Engineer: What surface does this minibinder cover? The target is a DUF4359 domain-containing protein from Capnocytophaga.

Target sequence: MKSLFLILFFSLYNLCFSQLSTAMQWEKLYRGSIDSVIVVSSSGYTKETSPNIEGFPEEQIVETIKKIHYNKGVKLLNALQQKKSFNEAYPLVNDVCDTFYFYRNGQQKMTLIFIFSTKAVTIYRGDDLIFAGSATPFLQKKIGKTLGYNFRKIERLNR

Starting binder: MTQLEKVRAAKDILAPRREKVEESIAKLEQAIEADKEAGREPDPENVAELAILRFRNRYQNMFWDVLVKLEEMLEREERIARGEEPPEEAA

The predicted pose of the binder on its target:
């Protein structure tokens, strides 16, 4: 009786807060040249501990910083300019991420944040958020190649 | 719910969690500093918990920034739709 109502309410609550639809602001996307990319990656064992707003890593958190080879950085930037890279459904879940900083002449031109667990992506141009959504398999492969990861193997281990 | 209402609801859920973590960080920082001023080794459980909470807080703040920026974007879109703001970007 009350348990069915609570289950239905909880399910509706999660659906209402699980995704947000935004459109890419294509006119603001950086399309110029870059000369370096730095990625800050965080890793750790994660366990979803909240219904739809906050993911939280439960164990050791390791952050690494690495420079991305110029050719891989350009290929990733080119992928970000293609509509087939994105779904316009942004999961409202926070978790560990890979943050890519794209530079030209020492100036940060764009930032890509990728959450592997939900495939969430956000893109910044300077301080402006120009997209919040998710990566298609096409973009996921490009990110994986950029990082030197096999996401299919990693996803299998995290099940 | 509208998209703006979803973002505001997410902020309402996250805000008290952020405040609690920040309060806990401040208390641990004070306890660790008090140990150091007294010439004691800081309690290793406090040091470990502080590291965990600082990491959690950093990720909460990253997510908070996304929510704030989305709210600003959606509020501007509503003003444009009402004719209260031009849609063009300033050159």
């Amino acid at each position: 009786m009350k348990s069915l109502f609570l289950i239905l309410f909880f399910s509706l609550y999660n659906l209402c807060f699980s995704q947000l639809s935004t459109a890419m602001q294509w006119e603001k996307l950086y399309r110029g040249s870059i000369d370096s990319v730095i990625v800050v990656s965080s890793s750790g064992y994660t366990k979803e501990t909240s219904p739809n707003i906050e993911g939280f890593p439960e164990e050791q958190i390791v952050e690494t910083i690495k420079k991305i080879h110029y050719n891989k950085g350009v290929k990733l930037l080119n992928a970000l300019q293609q509509k087939k890279s994105f779904n316009e459904a942004y999961p409202l879940v926070n978790d560990v991420c890979d943050t890519f900083y794209f530079y030209r002449n020492g100036q940060q031109k764009m930032t890509l944040i990728f959450i592997f667990s939900t495939k969430a992506v956000t893109i910044y141009r300077g301080d402006d958020l120009i997209f919040a959504g998710s990566a298609t398999p096409f973009l996921q492969k490009k990110i994986g190649k950029t990082l030197g990861y096999n996401f299919r193997k990693i996803e299998r281990l995290n099940r | 719910m509208t998209q703006l209402e979803k973002v505001r609801a997410a902020k309402d859920i996250l805000a008290p969690r952020r405040e609690k973590v920040e309060e806990s960080i401040a208390k641990l920082e004070q306890a660790i500093e008090a140990d150091k001023e007294a010439g004691r080794e800081p309690d290793p459980e406090n040091v470990a918990e502080l590291a965990i909470l600082r990491f959690r807080n950093r990720y909460q703040n990253m997510f908070w920034d996304v929510l704030v920026k989305l709210e600003e974007m959606l509020e501007r879109e509503e003003r444009i739709a009402r004719g209260e703001e031009p849609p063009e970007e300033a050159a």

Analyst: Mainly through its second helix, it covers target strand residues including L20, Y90, L92, Y124 and L129, plus loop residues such as E63 and N94. The structures and the effect of each change are computed predictions, not measurements.

Engineer: With the starting binder as the parent sequence, what does K69L do in the second helix?

Analyst: Predicted affinity falls. The lysine lies against target Y124 and L129 and hydrogen-bonds to the backbone of D127. Leucine cannot make that bond, which may matter, but the variant has no reliable placement.

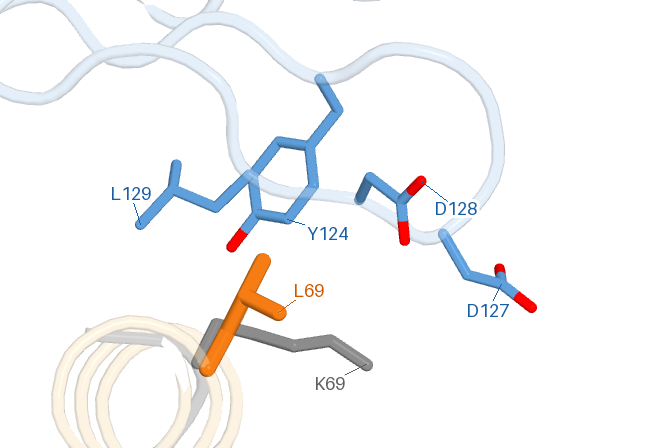
K69L overlaid on the parent pose, with the old side chain gray, the new one orange and target Y124, D127 and L129 blue. Each close-up shows one of several predicted models, with close polar atoms joined by dashes; the text counts only contacts that most of the models share.

Engineer: And V66W, a turn earlier?

Analyst: The predicted effect is negative. Valine sits among target Y90, T122 and L129, where tryptophan may be too bulky. Its own contacts are uncertain.

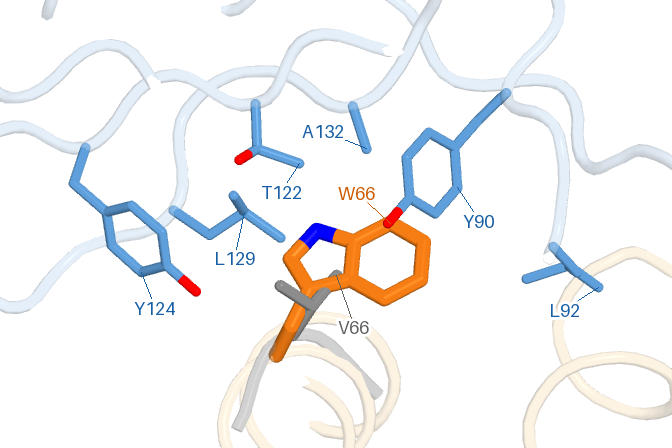
V66W overlaid on the parent pose, near target Y90, T122 and L129.

Engineer: What about F63E, on the same helix?

Analyst: It lowers predicted affinity. The ring rests on target L92 and N94, and a carboxylate probably suits that partly nonpolar patch poorly. No dependable binding mode emerges.

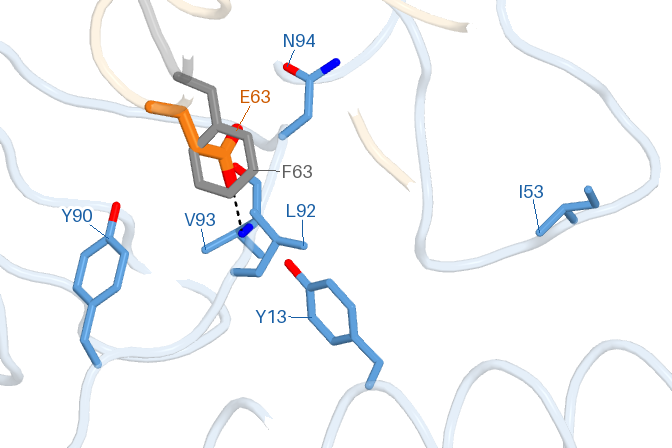
F63E beside target L92 and N94.

Engineer: How does A10K+Y59L fare, with one change in each helix?

Analyst: Predicted affinity rises sharply, and this becomes the parent sequence. Where alanine only grazes target I53, lysine lies along target L92 and hydrogen-bonds to its backbone. Y59L gives up a hydrogen bond to target S42 and contact with C97, keeps the backbone bond to N94 and meets F56. The binder shifts, bringing its R56 to target E58 and its M62 to target T122. Neither change can be credited alone.

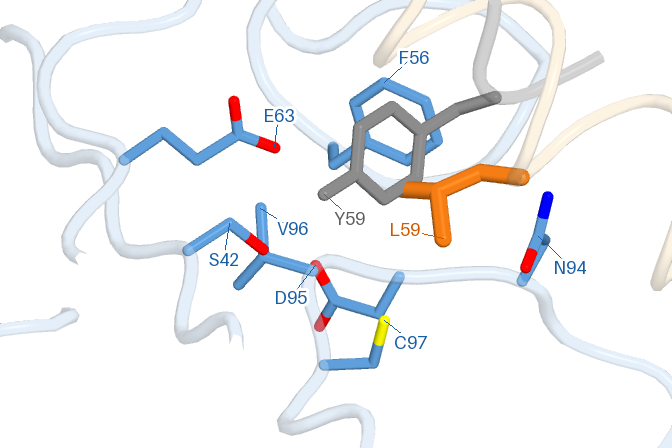
Y59L among target S42, F56, N94 and C97.

Engineer: From that parent sequence, what does V66W+L67F do?

Analyst: Predicted affinity falls steeply. Binder V66 nestles against target Y90, L129 and A132, while its neighbor L67 just brushes target L92. Two aromatics may crowd the interface, though the variant cannot be placed with confidence.

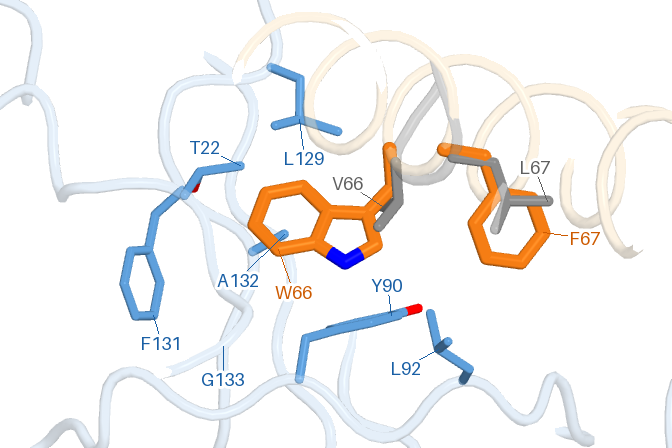
V66W+L67F overlaid on the parent pose, near target Y90, L92 and L129.

Engineer: And F63M?

Analyst: The predicted effect is strongly negative, with no clear docking. The ring now spans target Y90, L92, V93 and N94. Methionine is also nonpolar, so the flat aromatic shape seems to matter.

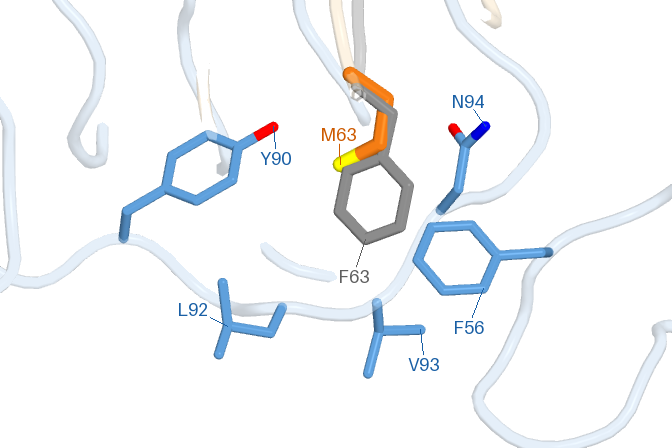
F63M with target Y90, L92, V93 and N94.

Engineer: What about L70W, farther along the second helix?

Analyst: Predicted affinity drops a long way. Leucine touches target L20 and S21, and an indole may not fit there. The variant's position is unresolved.

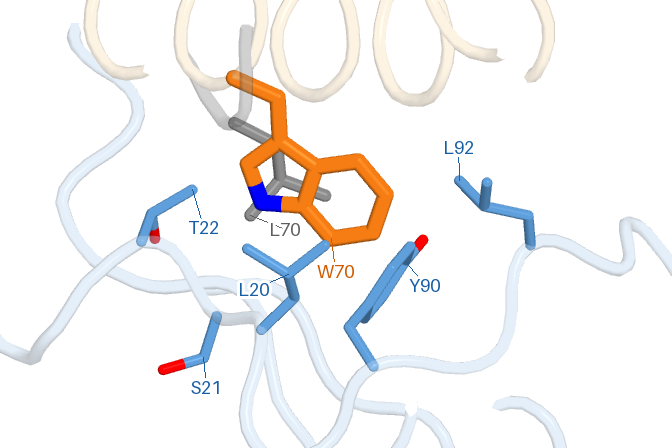
L70W near target L20, S21 and Y90.

Engineer: How does the L67Y trial go?

Analyst: It brings a large fall in predicted affinity and no trustworthy complex. Leucine hardly reaches target L92, so the contacts do not explain the loss.

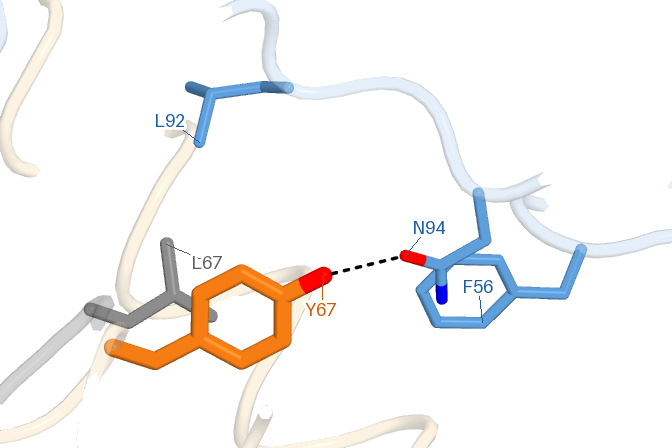
L67Y near target F56, L92 and N94.

Engineer: And V66L?

Analyst: Predicted affinity falls sharply. Leucine retains target Y90 and L129 but loses A132. The binder moves: its F63 gains target F56, its R56 and L59 leave that residue, and its Q60 loses a hydrogen bond to target E54. One extra carbon may be enough to unseat the helix.

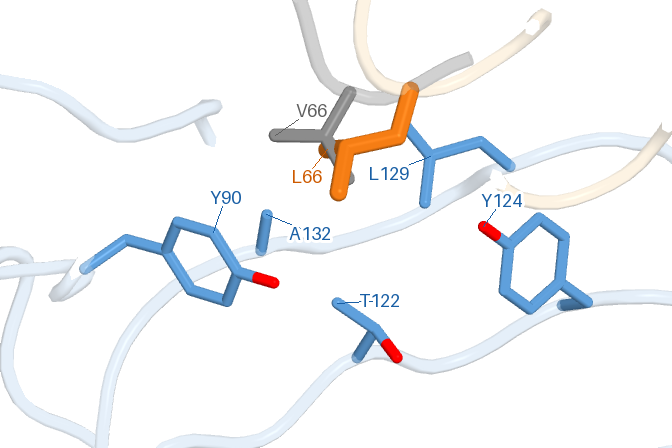
V66L among target Y90, L129 and A132.

Engineer: What does Q3L do, early in the first helix?

Analyst: It has a large negative predicted effect. Leucine settles on target L20, which glutamine only skims. Elsewhere, binder V66 trades target A132 for T122, binder L59 gains target V96, and binder R56 and M62 lose target E58 and T122 respectively. These mixed exchanges offer no clear explanation.

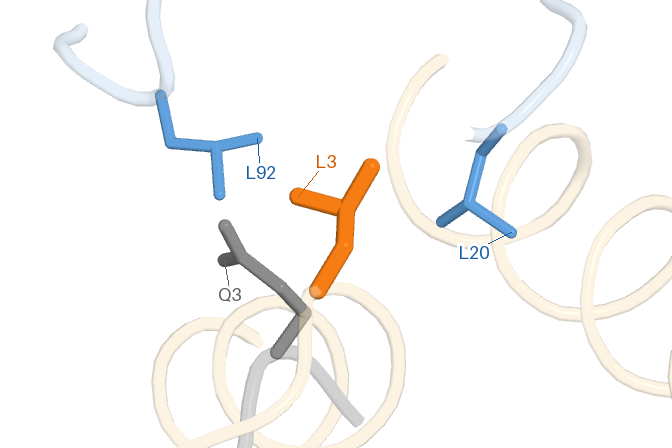
Q3L beside target L20 and L92.

Engineer: What about M62L+F63R, midway along the second helix?

Analyst: Predicted affinity is much lower, and the binding mode is uncertain. Methionine reaches target I113, T122 and Y124 in the parent sequence. Shortening it, or putting a charge in place of the neighboring ring, could be responsible.

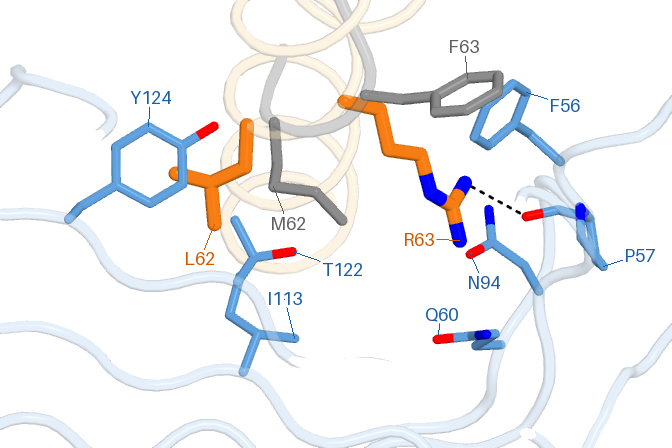
M62L+F63R with target F56, N94, I113, T122 and Y124.

Engineer: And K10L+V66L?

Analyst: The predicted effect is heavily negative. Binder L10 meets target F56 instead of bonding to the L92 backbone, while binder L66 keeps target Y90 and swaps L129 and A132 for L92 and T122 as the binder shifts. V66L is already costly alone, so the lysine's share is unclear.

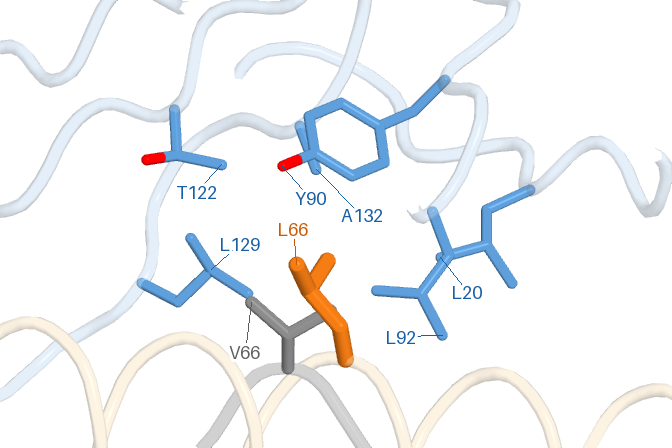
V66L among target Y90, L92, T122 and L129.

Engineer: How about F63V+K69M?

Analyst: Predicted affinity plunges, leaving no reliable arrangement. Valine probably cannot cover the ring's patch around target L92. The lysine, which here touches target T22, changes too, so the effects cannot be separated.

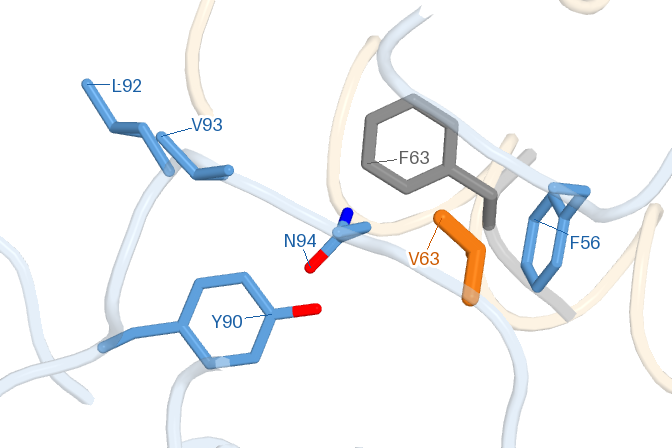
F63V with target Y90, L92, V93 and N94.

Engineer: What happens with M62Q+F63D?

Analyst: Predicted affinity falls greatly. Two nonpolar side chains facing the target's strands become polar, one of them charged. Burying them is likely costly, although their new contacts are unknown.

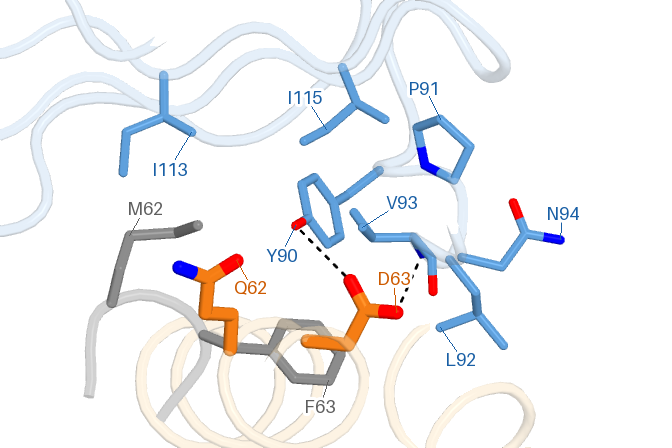
M62Q+F63D near target Y90, L92, N94 and I113.

Engineer: And R58K+V66A, both in the second helix?

Analyst: The predicted effect is strongly negative, without a credible placement. Arginine forms a salt bridge with target E63. Lysine keeps the charge with less reach, and alanine may leave a gap beside target Y90. Either could contribute.

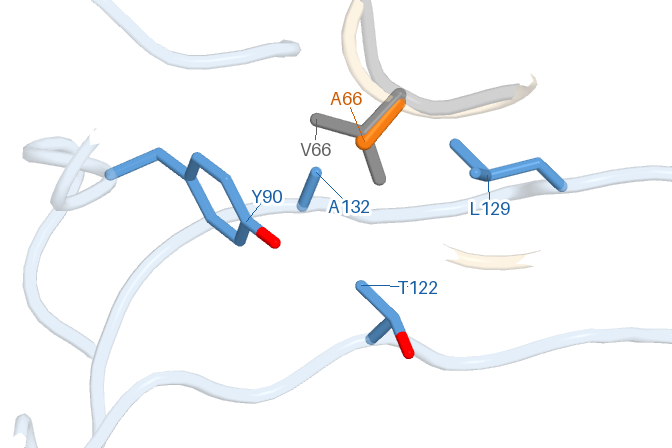
V66A overlaid on the parent pose, near target Y90, L129 and A132.

Engineer: What does K10F+F63H do?

Analyst: It cuts predicted affinity severely, and the docking is unclear. Phenylalanine cannot supply lysine's hydrogen bond to target L92, while histidine is smaller and more polar than the ring it replaces. Both are plausible causes.

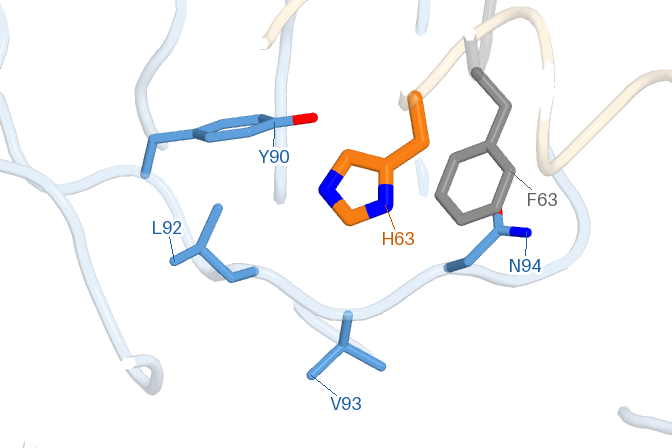
F63H with target Y90, L92, V93 and N94.

Engineer: What about I13E, in the first helix?

Analyst: Predicted affinity rises greatly, making this the parent sequence. Isoleucine touches target I53, whereas glutamate has no stable partner. The binder repositions: its Q3 meets target S21, its V7 meets target L20, and its K6 hydrogen-bonds to the backbone of target Q19. Binder R56 and L59 leave target F56, and the arginine also leaves target E58. Removing a nonpolar contact may let the binder settle into a better arrangement.

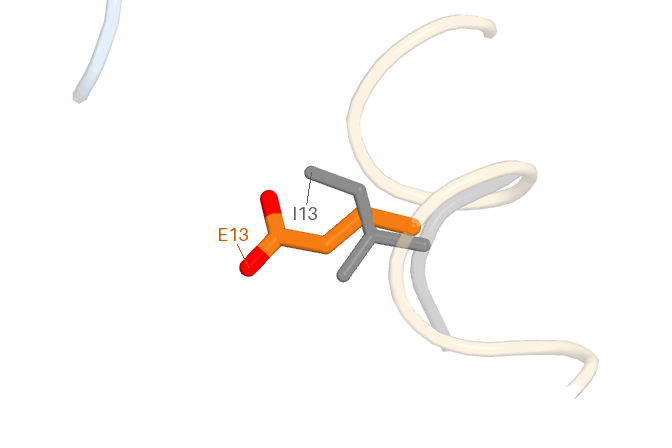
I13E with the old binder overlaid on the new pose and no target residue near enough to draw.

Engineer: From there, how does K6L+L70M fare?

Analyst: Predicted affinity falls steeply. K6L loses the bond to target Q19 and contact with L20. L70M keeps target L20 and Y90 but exchanges L129 and A132 for S21. The binder shifts, and its K10 loses the bond to target L92. A loosened first helix may outweigh new contacts along the second, but neither change is isolated.

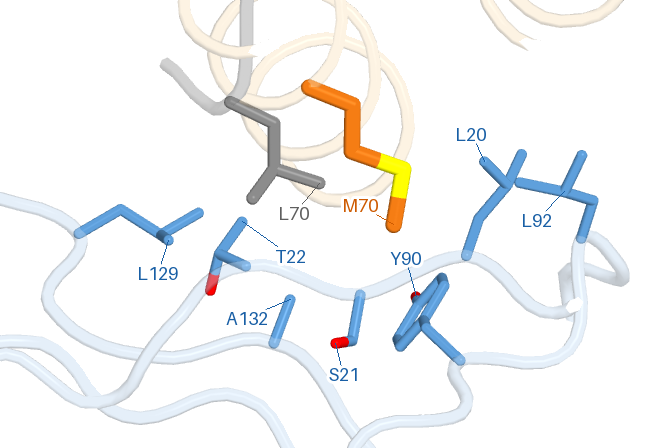
L70M among target L20, S21, Y90, L129 and A132.

Engineer: Which design ranks best overall?

Analyst: The one carrying A10K+I13E+Y59L, with a confidently modelled interface and predicted affinity far above the start.

Its sequence: MTQLEKVRAKKDELAPRREKVEESIAKLEQAIEADKEAGREPDPENVAELAILRFRNRLQNMFWDVLVKLEEMLEREERIARGEEPPEEAA

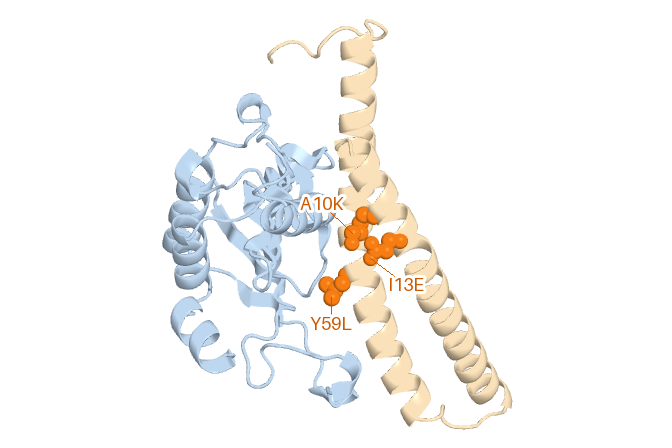
The whole complex, with the target pale blue, the binder pale orange and A10K+I13E+Y59L as orange spheres.

Engineer: So what does this target want from a binder?

Analyst: The predictions favor a closely fitted nonpolar core on the binder's second helix: phenylalanine at 63 over target Y90 and L92 through N94, compact valine at 66 against target Y90, T122 and Y124, and leucine at 70 against target L20, Y90, L129 and A132. Binder F55, L59 and M62 extend that surface. Around it, binder R58 pairs with target E63 and binder D65 hydrogen-bonds to target Y124, though no trial isolates these five positions.

On the first helix, the favored design has lysines at 6 and 10 bonding to the target backbone, and glutamate rather than isoleucine at 13. The predictions argue against replacing the binder's F63, enlarging its V66, L67 or L70, or putting leucine in place of its Q3 or K69.